The target is 7-carboxy-7-deazaguanine synthase from Bacteroidales, possibly a single domain of it.

Target sequence: MKKINEIFYSIQGEGYYTGVPAIFIRFSGCNLNCEFCDTDHSLGKIMSDEEILDIIRKFPAKHVVLTGGEPSMQLDDCFLSLLKAQGFYLQIETNGTLTKGFDAVTRWCDWITCSPKKDCVRKQMDELKVVYLSQDMSVYKQYSCKHKMLQPCSMQNTKEVIEFIKKNPEWRLSLQTHKYLHIR

Starting binder sequence: MLEEAKEIAEEPLENIRKILGAKDAKIIIEDKGDDEYEVEITYDDKILALYVLDGELVSSRFRQ

Here is the predicted structure of the unmutated complex.
């Protein structure tokens, strides 16, 4: 049984897979109290793995984004392997702070997008996605990743982000394109 | 080790048989050498391939 905030079909608006039609499974609950998180993690519907699968397999795409508060809190081998056996491509969006669920995520997810917070313990990921707040960027050298994505904070500091990327070209720009397009 | 590759496939195989209803699902294991194995679960004209290295599942791939 999983606690689900919402399941919906839309376009991935952030990061490496921007523009890809994707099924979003937003899990309820997070182990962090983030100031900029606008999700009410106390809300959600309890769903079986089979109920979740029945909903998502009706959409015409196979790219799944496991997101929420912190999806690793509820992910396990049984659920993830079931999705894989149905042909889904699994992208997780995680804060990287919990060891619970890391083994299952590493085993089954096709793409790990990590947005490290202060106490992030995951050091390996496919995509490092960082919201720029003029913080010390050298801390991100500790992570092993294929792609480094830098994102403006609420569309307010885009010029600063662009200037940083031009000086540090291993970083790529990530916009929240769904906000520009007014989609979910 | 071959036994570790078999153990990794047990839950996916059980899920495919019981939850997805593919009771005739079968396993084929290819020894790639150097403690690397490819485990293919075949069911309903589908394949879930599990790539095992040094006793760990390192990736999986779906084919139809």
């Amino acid at each position: 049984m999983k606690k689900i905030n919402e399941i919906f079909y839309s376009i991935q608006g952030e990061g490496y897979y921007t523009g890809v039609p994707a099924i979003f499974i937003r899990f309820s609950g997070c182990n962090l109290n983030c100031e900029f998180c606008d999700t009410d993690h106390s809300l959600g519907k309890i769903m079986s793995d089979e109920e979740i699968l029945d909903i998502i397999r009706k959409f015409p795409a196979k790219h799944v984004v496991l997101t929420g508060g912190e999806p690793s809190m509820q992910l396990d081998d049984c659920f993830l392997s079931l999705l894989k056996a149905q042909g889904f491509y699994l992208q997780i969006e995680t804060n990287g702070t919990l060891t619970k669920g890391f083994d299952a995520v590493t085993r089954w997810c096709d793409w790990i997008t990590c947005s490290p917070k202060k106490d992030c313990v995951r050091k390996q990921m496919d995509e490092l996605k960082v919201v720029y707040l003029s913080q010390d960027m050298s801390v991100y050298k500790q992570y092993s990743c294929k792609h480094k994505m830098l994102q403006p904070c609420s569309m307010q500091n885009t010029k600063e982000v662009i200037e940083f990327i031009k000086k540090n070209p291993e970083w790529r720009l990530s916009l929240q394109t769904h906000k520009y397009l007014h989609i979910r | 080790m071959l036994e570790e590759a078999k153990e990794i496939a047990e839950e996916p195989l059980e899920n495919i048989r019981k939850i997805l209803g593919a009771k005739d699902a079968k396993i084929i294991i290819e020894d790639k050498g150097d403690d690397e194995y490819e485990v293919e679960i075949t069911y309903d004209d589908k394949i879930l391939a599990l790539y095992v290295l040094d006793g760990e599942l390192v990736s999986s791939r779906f084919r139809q």

All structures and outcomes here are computed predictions rather than measurements, and real binding may differ.

Q: How does the starting binder fare with L57Q, a change in its fourth strand?

A: It ranks worse. Binder L57 rests against target R107 and W108, and with glutamine there the binder cannot be placed reliably. Leucine probably suits the tryptophan ring and the carbon stretch of the arginine better than a polar amide does. The starting binder remains the parent, the best design so far and the one that receives the next changes.

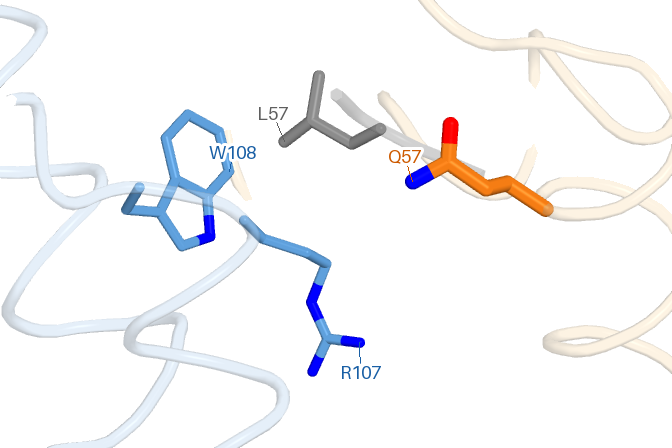
Binder change L57Q is overlaid on the parent's pose, with the old side chain in gray, the new one in orange, and target R107 and W108 in blue. Dashes in these pictures mark polar contacts in a single prediction; the discussion ignores those that don't recur across predictions.

Q: What happens with I19Y+A22L+F62K?

A: This design ranks far worse. In the parent, I19 of the first helix touches target E50 and L82, F62 of the fourth strand covers target A85, Q86 and G87, and loop residue A22 has no consistent contact. The new design has no dependable placement. Disturbing two nonpolar contacts may be responsible, but the three changes cannot be judged separately.

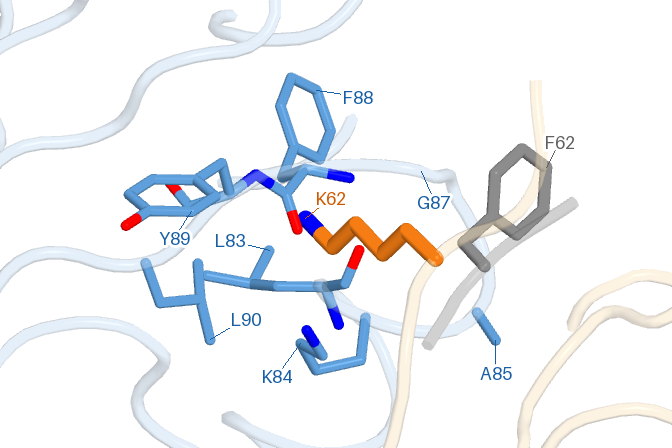
F62K is overlaid on the parent's pose, beside target residues including K84, A85 and G87.

Q: Where does Y43Q, in the binder's second strand, land in the ranking?

A: Far worse than the parent. Binder Y43 lies against target A85 and hydrogen bonds to its backbone. Glutamine can form hydrogen bonds too, yet the predicted complex becomes uncertain, suggesting that the reach and rigidity of tyrosine matter.

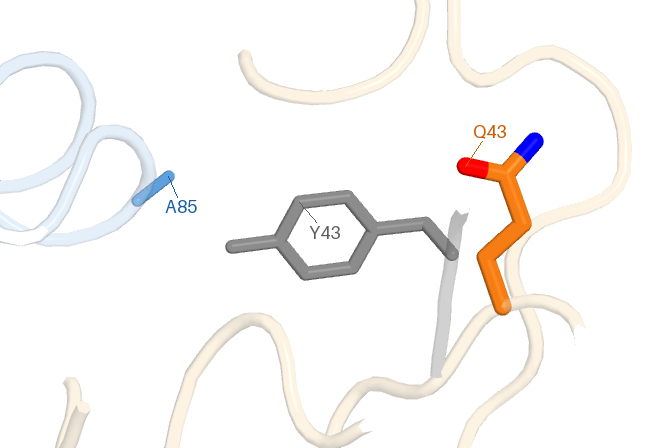
Y43Q appears near target A85, superimposed on the parent's pose.

Q: How does N15D+L50I+L57F compare with the parent?

A: It ranks far worse, with no trustworthy arrangement of the two chains. The parent's helix residue N15 hydrogen bonds to target S81 and the backbone of target C78. On the binder's strands, L50 and L57 both meet target W108, and L57 also meets R107. The new charge or the reshaped nonpolar side chains could each be at fault.

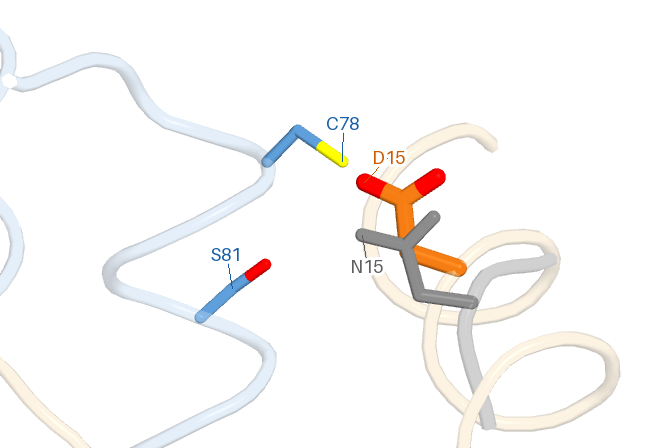
N15D is drawn in the parent's pose with target C78 and S81.

Q: What comes of N15S+S60V+F62K?

A: The combination ranks far worse. It alters the hydrogen-bonding binder residue N15, removes the F62 ring from target A85 through G87, and replaces binder S60, which hydrogen bonds to target K84 and touches W108. Valine lacks serine's hydroxyl, and a lysine near target K84 might be repelled. With the binder's position unresolved, these remain guesses.

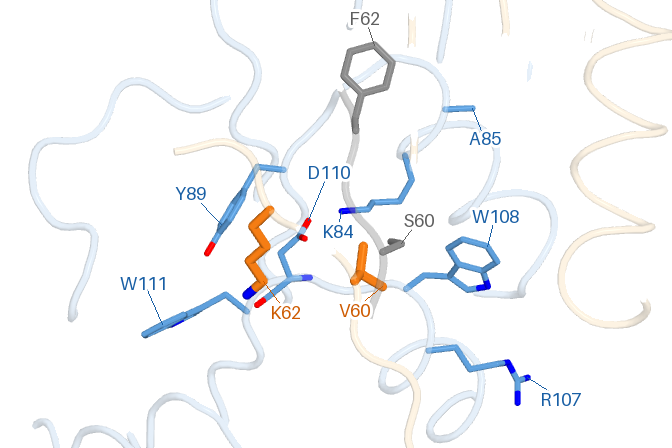
F62K and S60V are overlaid on the parent's pose, near target residues including K84, A85, R107 and W108.

Q: And P12A+Y43W+F62M?

A: Far worse is the result here too. In the parent, P12 sits against target S81 and W108, while Y43 and F62 both contact target A85. The changes take away the proline ring, the tyrosine hydroxyl and the phenyl ring at once, and no reliable complex emerges to show which matters most.

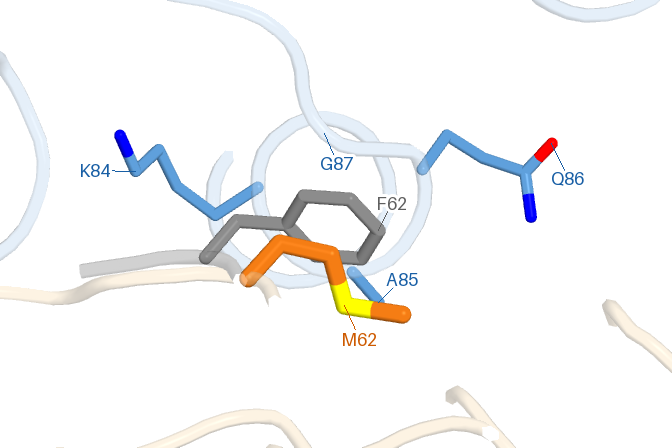
F62M is shown with target K84, A85, Q86 and G87.

Q: What does N15P do in the binder's first helix?

A: It ranks far better and becomes the parent. The asparagine's hydrogen bonds to target C78 and S81 give way to a proline nestled against target C78 and L82, while binder E11 loses its contact with C78. Proline often disrupts helices, but this patch seems to favor its compact nonpolar ring. Hydrogen bonds at an interface must compete with water, so giving them up need not be costly.

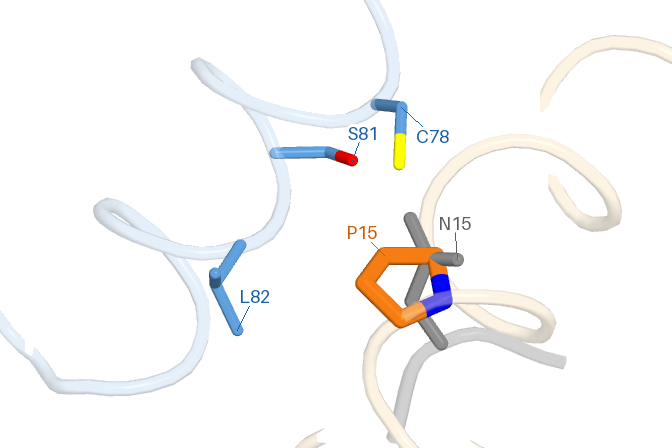
N15P is shown beside target C78, S81 and L82.

Q: With P15 in place, how does L57Q fare?

A: The design ranks far worse. Where binder L57 leans on target R107 and W108, Q57 only grazes target F102, and the binder docks another way. The leucine appears to help hold the binder at its site.

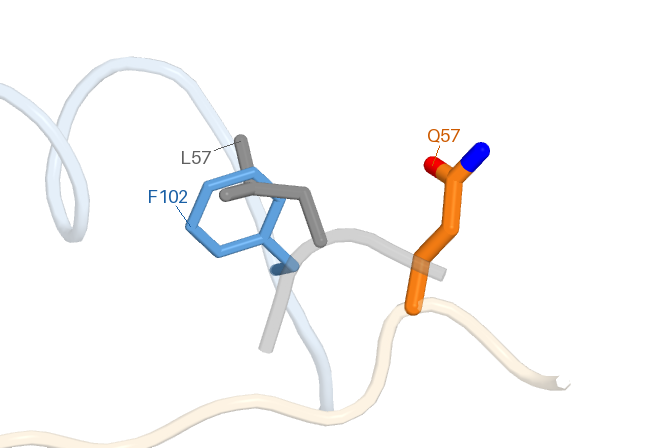
L57Q is shown near target F102, with the parent superimposed on the new pose.

Q: What is the effect of S60N, farther along the same strand?

A: It ranks worse. In this parent, S60 simply rests against target W108. With asparagine the binder takes up another position, where N60 makes faint contact with target T106, I112, Q124 and D126. The space beside W108 may suit a small side chain better than a larger amide.

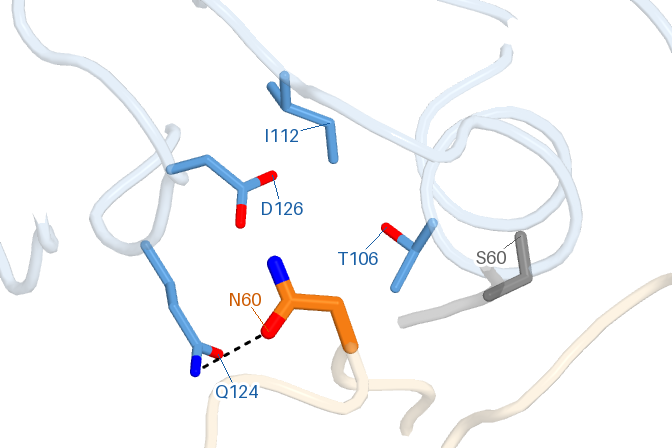
S60N is shown with target T106, I112, Q124 and D126, with the parent overlaid on the new pose.

Q: What about its neighbor, with S59G?

A: The rank is about the same, and the change is not kept. Neither serine nor glycine at binder position 59 makes a lasting contact with the target. Adjacent side chains in a strand usually point opposite ways, which may explain the difference from position 60.

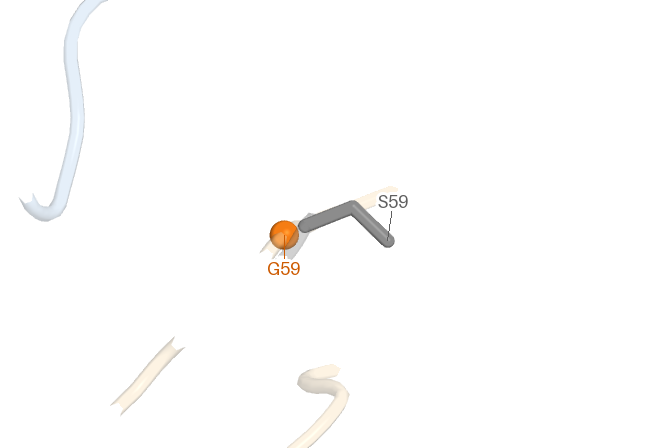
S59G is shown with no target residue near enough to draw.

Q: How does the binder respond to P12T in its first helix?

A: It ranks roughly level with the parent, so P12 stays. Proline fits against target S81 and W108, whereas threonine only brushes them. Binder E11 also loses contact with target D77, separating two negative charges. Looser packing and reduced repulsion may cancel out.

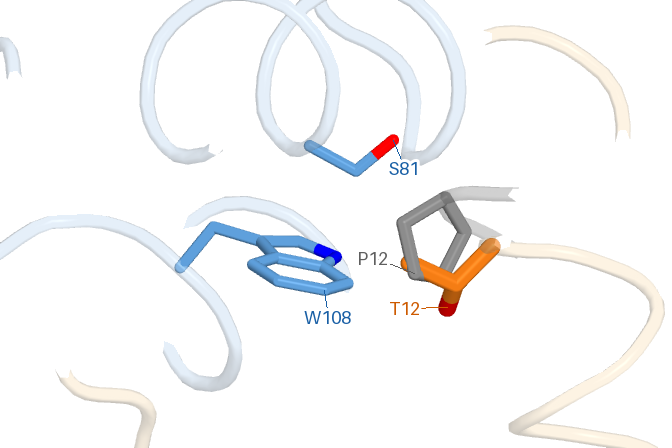
P12T is shown beside target S81 and W108.

Q: What follows from Y43F?

A: A far worse rank, and an uncertain placement of the binder. Phenylalanine keeps the ring that lies against target A85 but lacks the hydroxyl that bonds to the A85 backbone. Since that is the only difference between the side chains, the result points to this hydrogen bond as an anchor of the predicted interface.

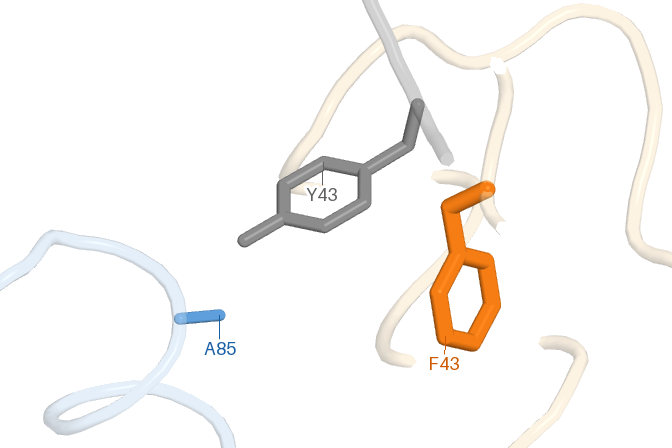
Y43F is shown with target A85.

Q: How does L57D compare?

A: It ranks far worse, and the prediction settles on no clear complex. Aspartate might look like a partner for target R107, but binder L57 also covers target W108. A short, charged side chain is costly to strip of water and is probably a poor substitute against that ring.

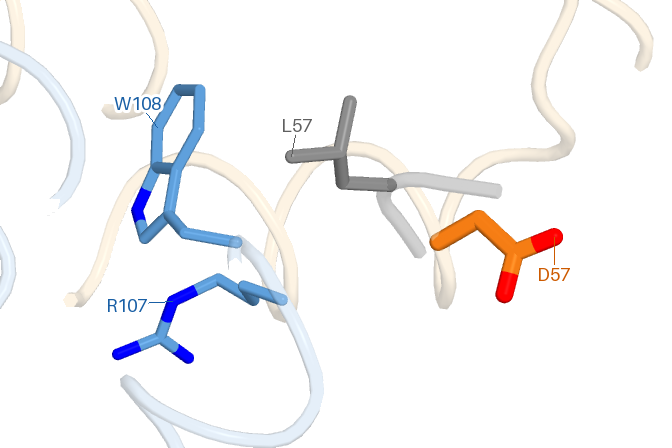
L57D is overlaid on the parent's pose next to target R107 and W108.

Q: Where does Y43V leave the design?

A: It ranks far worse. The tyrosine's contact and hydrogen bond with target A85 are gone, V43 finds no consistent partner, and the binder sits differently. Valine presumably offers neither the length nor the polar tip this position needs.

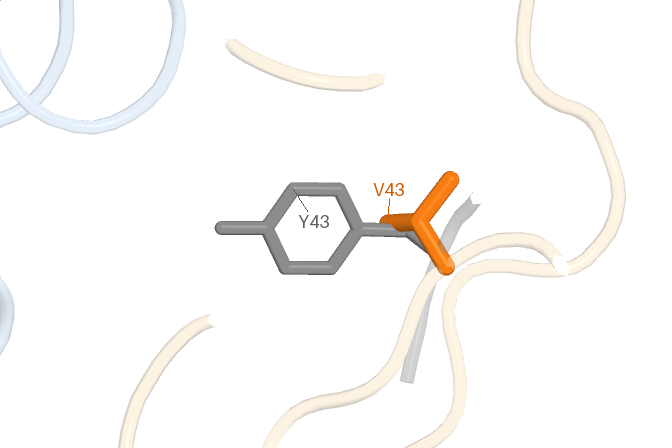
Y43V is shown with the parent overlaid on the new pose and no target residue close enough to draw.

Q: What happens with E11R, in the binder's first helix?

A: This design ranks better and is carried forward. Binder E11 places its negative charge next to that of target D77. Arginine keeps the contact and turns it into a salt bridge, which likely explains the gain, although its positive charge now lies close to target R107.

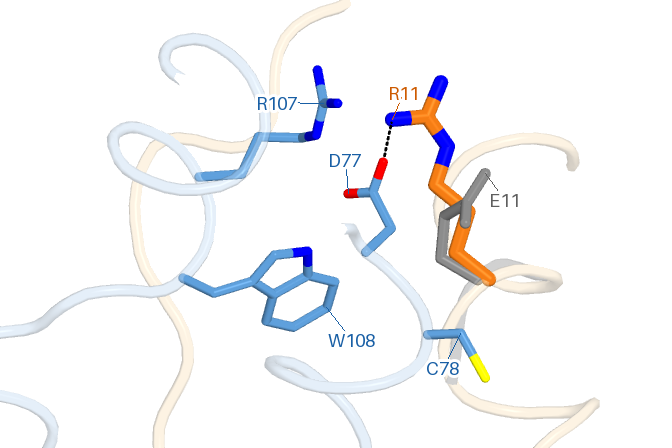
E11R is shown among target D77, C78, R107 and W108.

Q: How does M1S+K18R+D45N do on this parent?

A: It ranks better, and all three changes are kept. Binder loop positions 1 and 45 have no regular contact with the target before or after. In the helix, K18 has none either, and R18 just skims target C78. The contacts do not explain the gain, and no single change can take the credit.

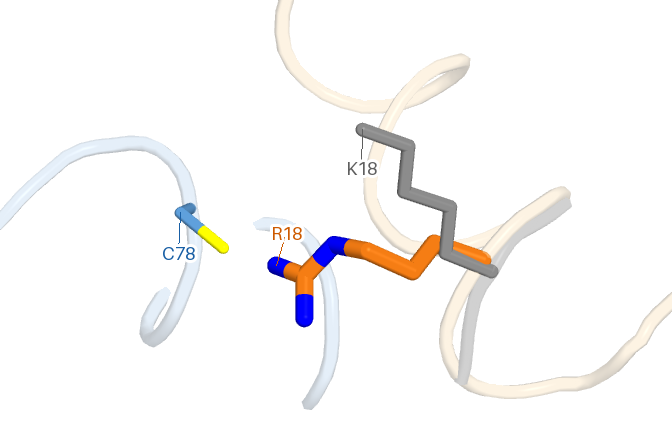
K18R is shown near target C78.

Q: With those changes included, what does L57Q do?

A: Once more it ranks far worse. Binder position 57 leaves target R107 and W108 for a glancing contact with D103. As the binder slides, its I16 meets target S81, and its I41 and A49 meet W108. However, binder P15 parts from target L82, binder L50 parts from W108, and Y43 loses its hydrogen bond to target A85. The new contacts apparently do not make up for those losses.

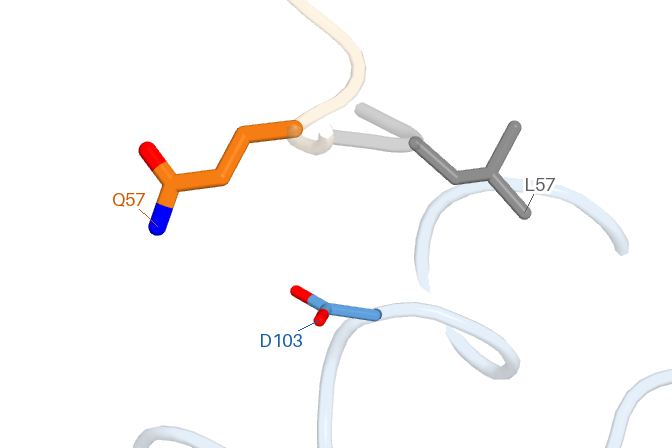
L57Q is shown near target D103, with the parent superimposed on the new pose.

Q: What is the outcome of R11M?

A: It ranks better and becomes the parent. Binder R11 touches target D77 and R107, pairing with one charge while facing a like charge in the other. Methionine gives up the salt bridge but still touches both, reaches target W108, and hydrogen bonds through its backbone to target S81. Binder P12 also gains contact with S81. Between opposite charges, a flexible neutral side chain seems to do better than either glutamate or arginine, since it can fill the space without repelling either neighbor.

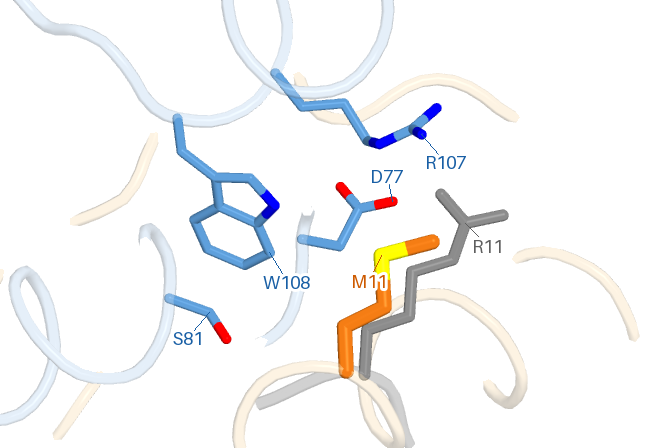
R11M is shown with target D77, S81, R107 and W108.

The best design overall carries M1S+E11M+N15P+K18R+D45N. It ranks far better than the starting binder, and its interface is predicted with confidence.

Final binder sequence: SLEEAKEIAEMPLEPIRRILGAKDAKIIIEDKGDDEYEVEITYDNKILALYVLDGELVSSRFRQ

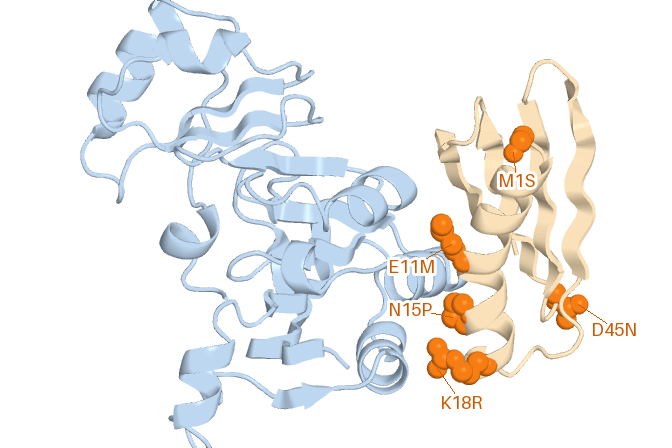
The whole final complex is shown with the target in pale blue, the binder in pale orange, and side chains that differ from the start as orange spheres.

For this target, the predictions favor a largely nonpolar binder face covering the target's helical residues from D77 to Q86, together with R107 and W108. On the binder's helix, they favor neutral, flexible methionine at 11, between target D77 and R107, and proline at 15, against target C78 and L82. Position 12 accepts proline or threonine. Binder I16, I19 and L20 extend this face over target E50, L82, A85 and Q86, though none is tested alone.

On the binder's strands, the predictions favor tyrosine at 43, with its hydroxyl reaching the target A85 backbone, leucine at 57 against target R107 and W108, and a small serine at 60 beside W108. Binder L48, L50 and F62 complete the nonpolar surface, although their separate contributions are unknown. Binder S1, R18 and N45 are supported only as a group.

The changes to avoid, by these predictions, are polar or acidic replacements for binder L57, replacements for Y43 even as close as phenylalanine, and a larger amide at 60. A charge at binder position 11 is also less favored, especially a negative one beside target D77.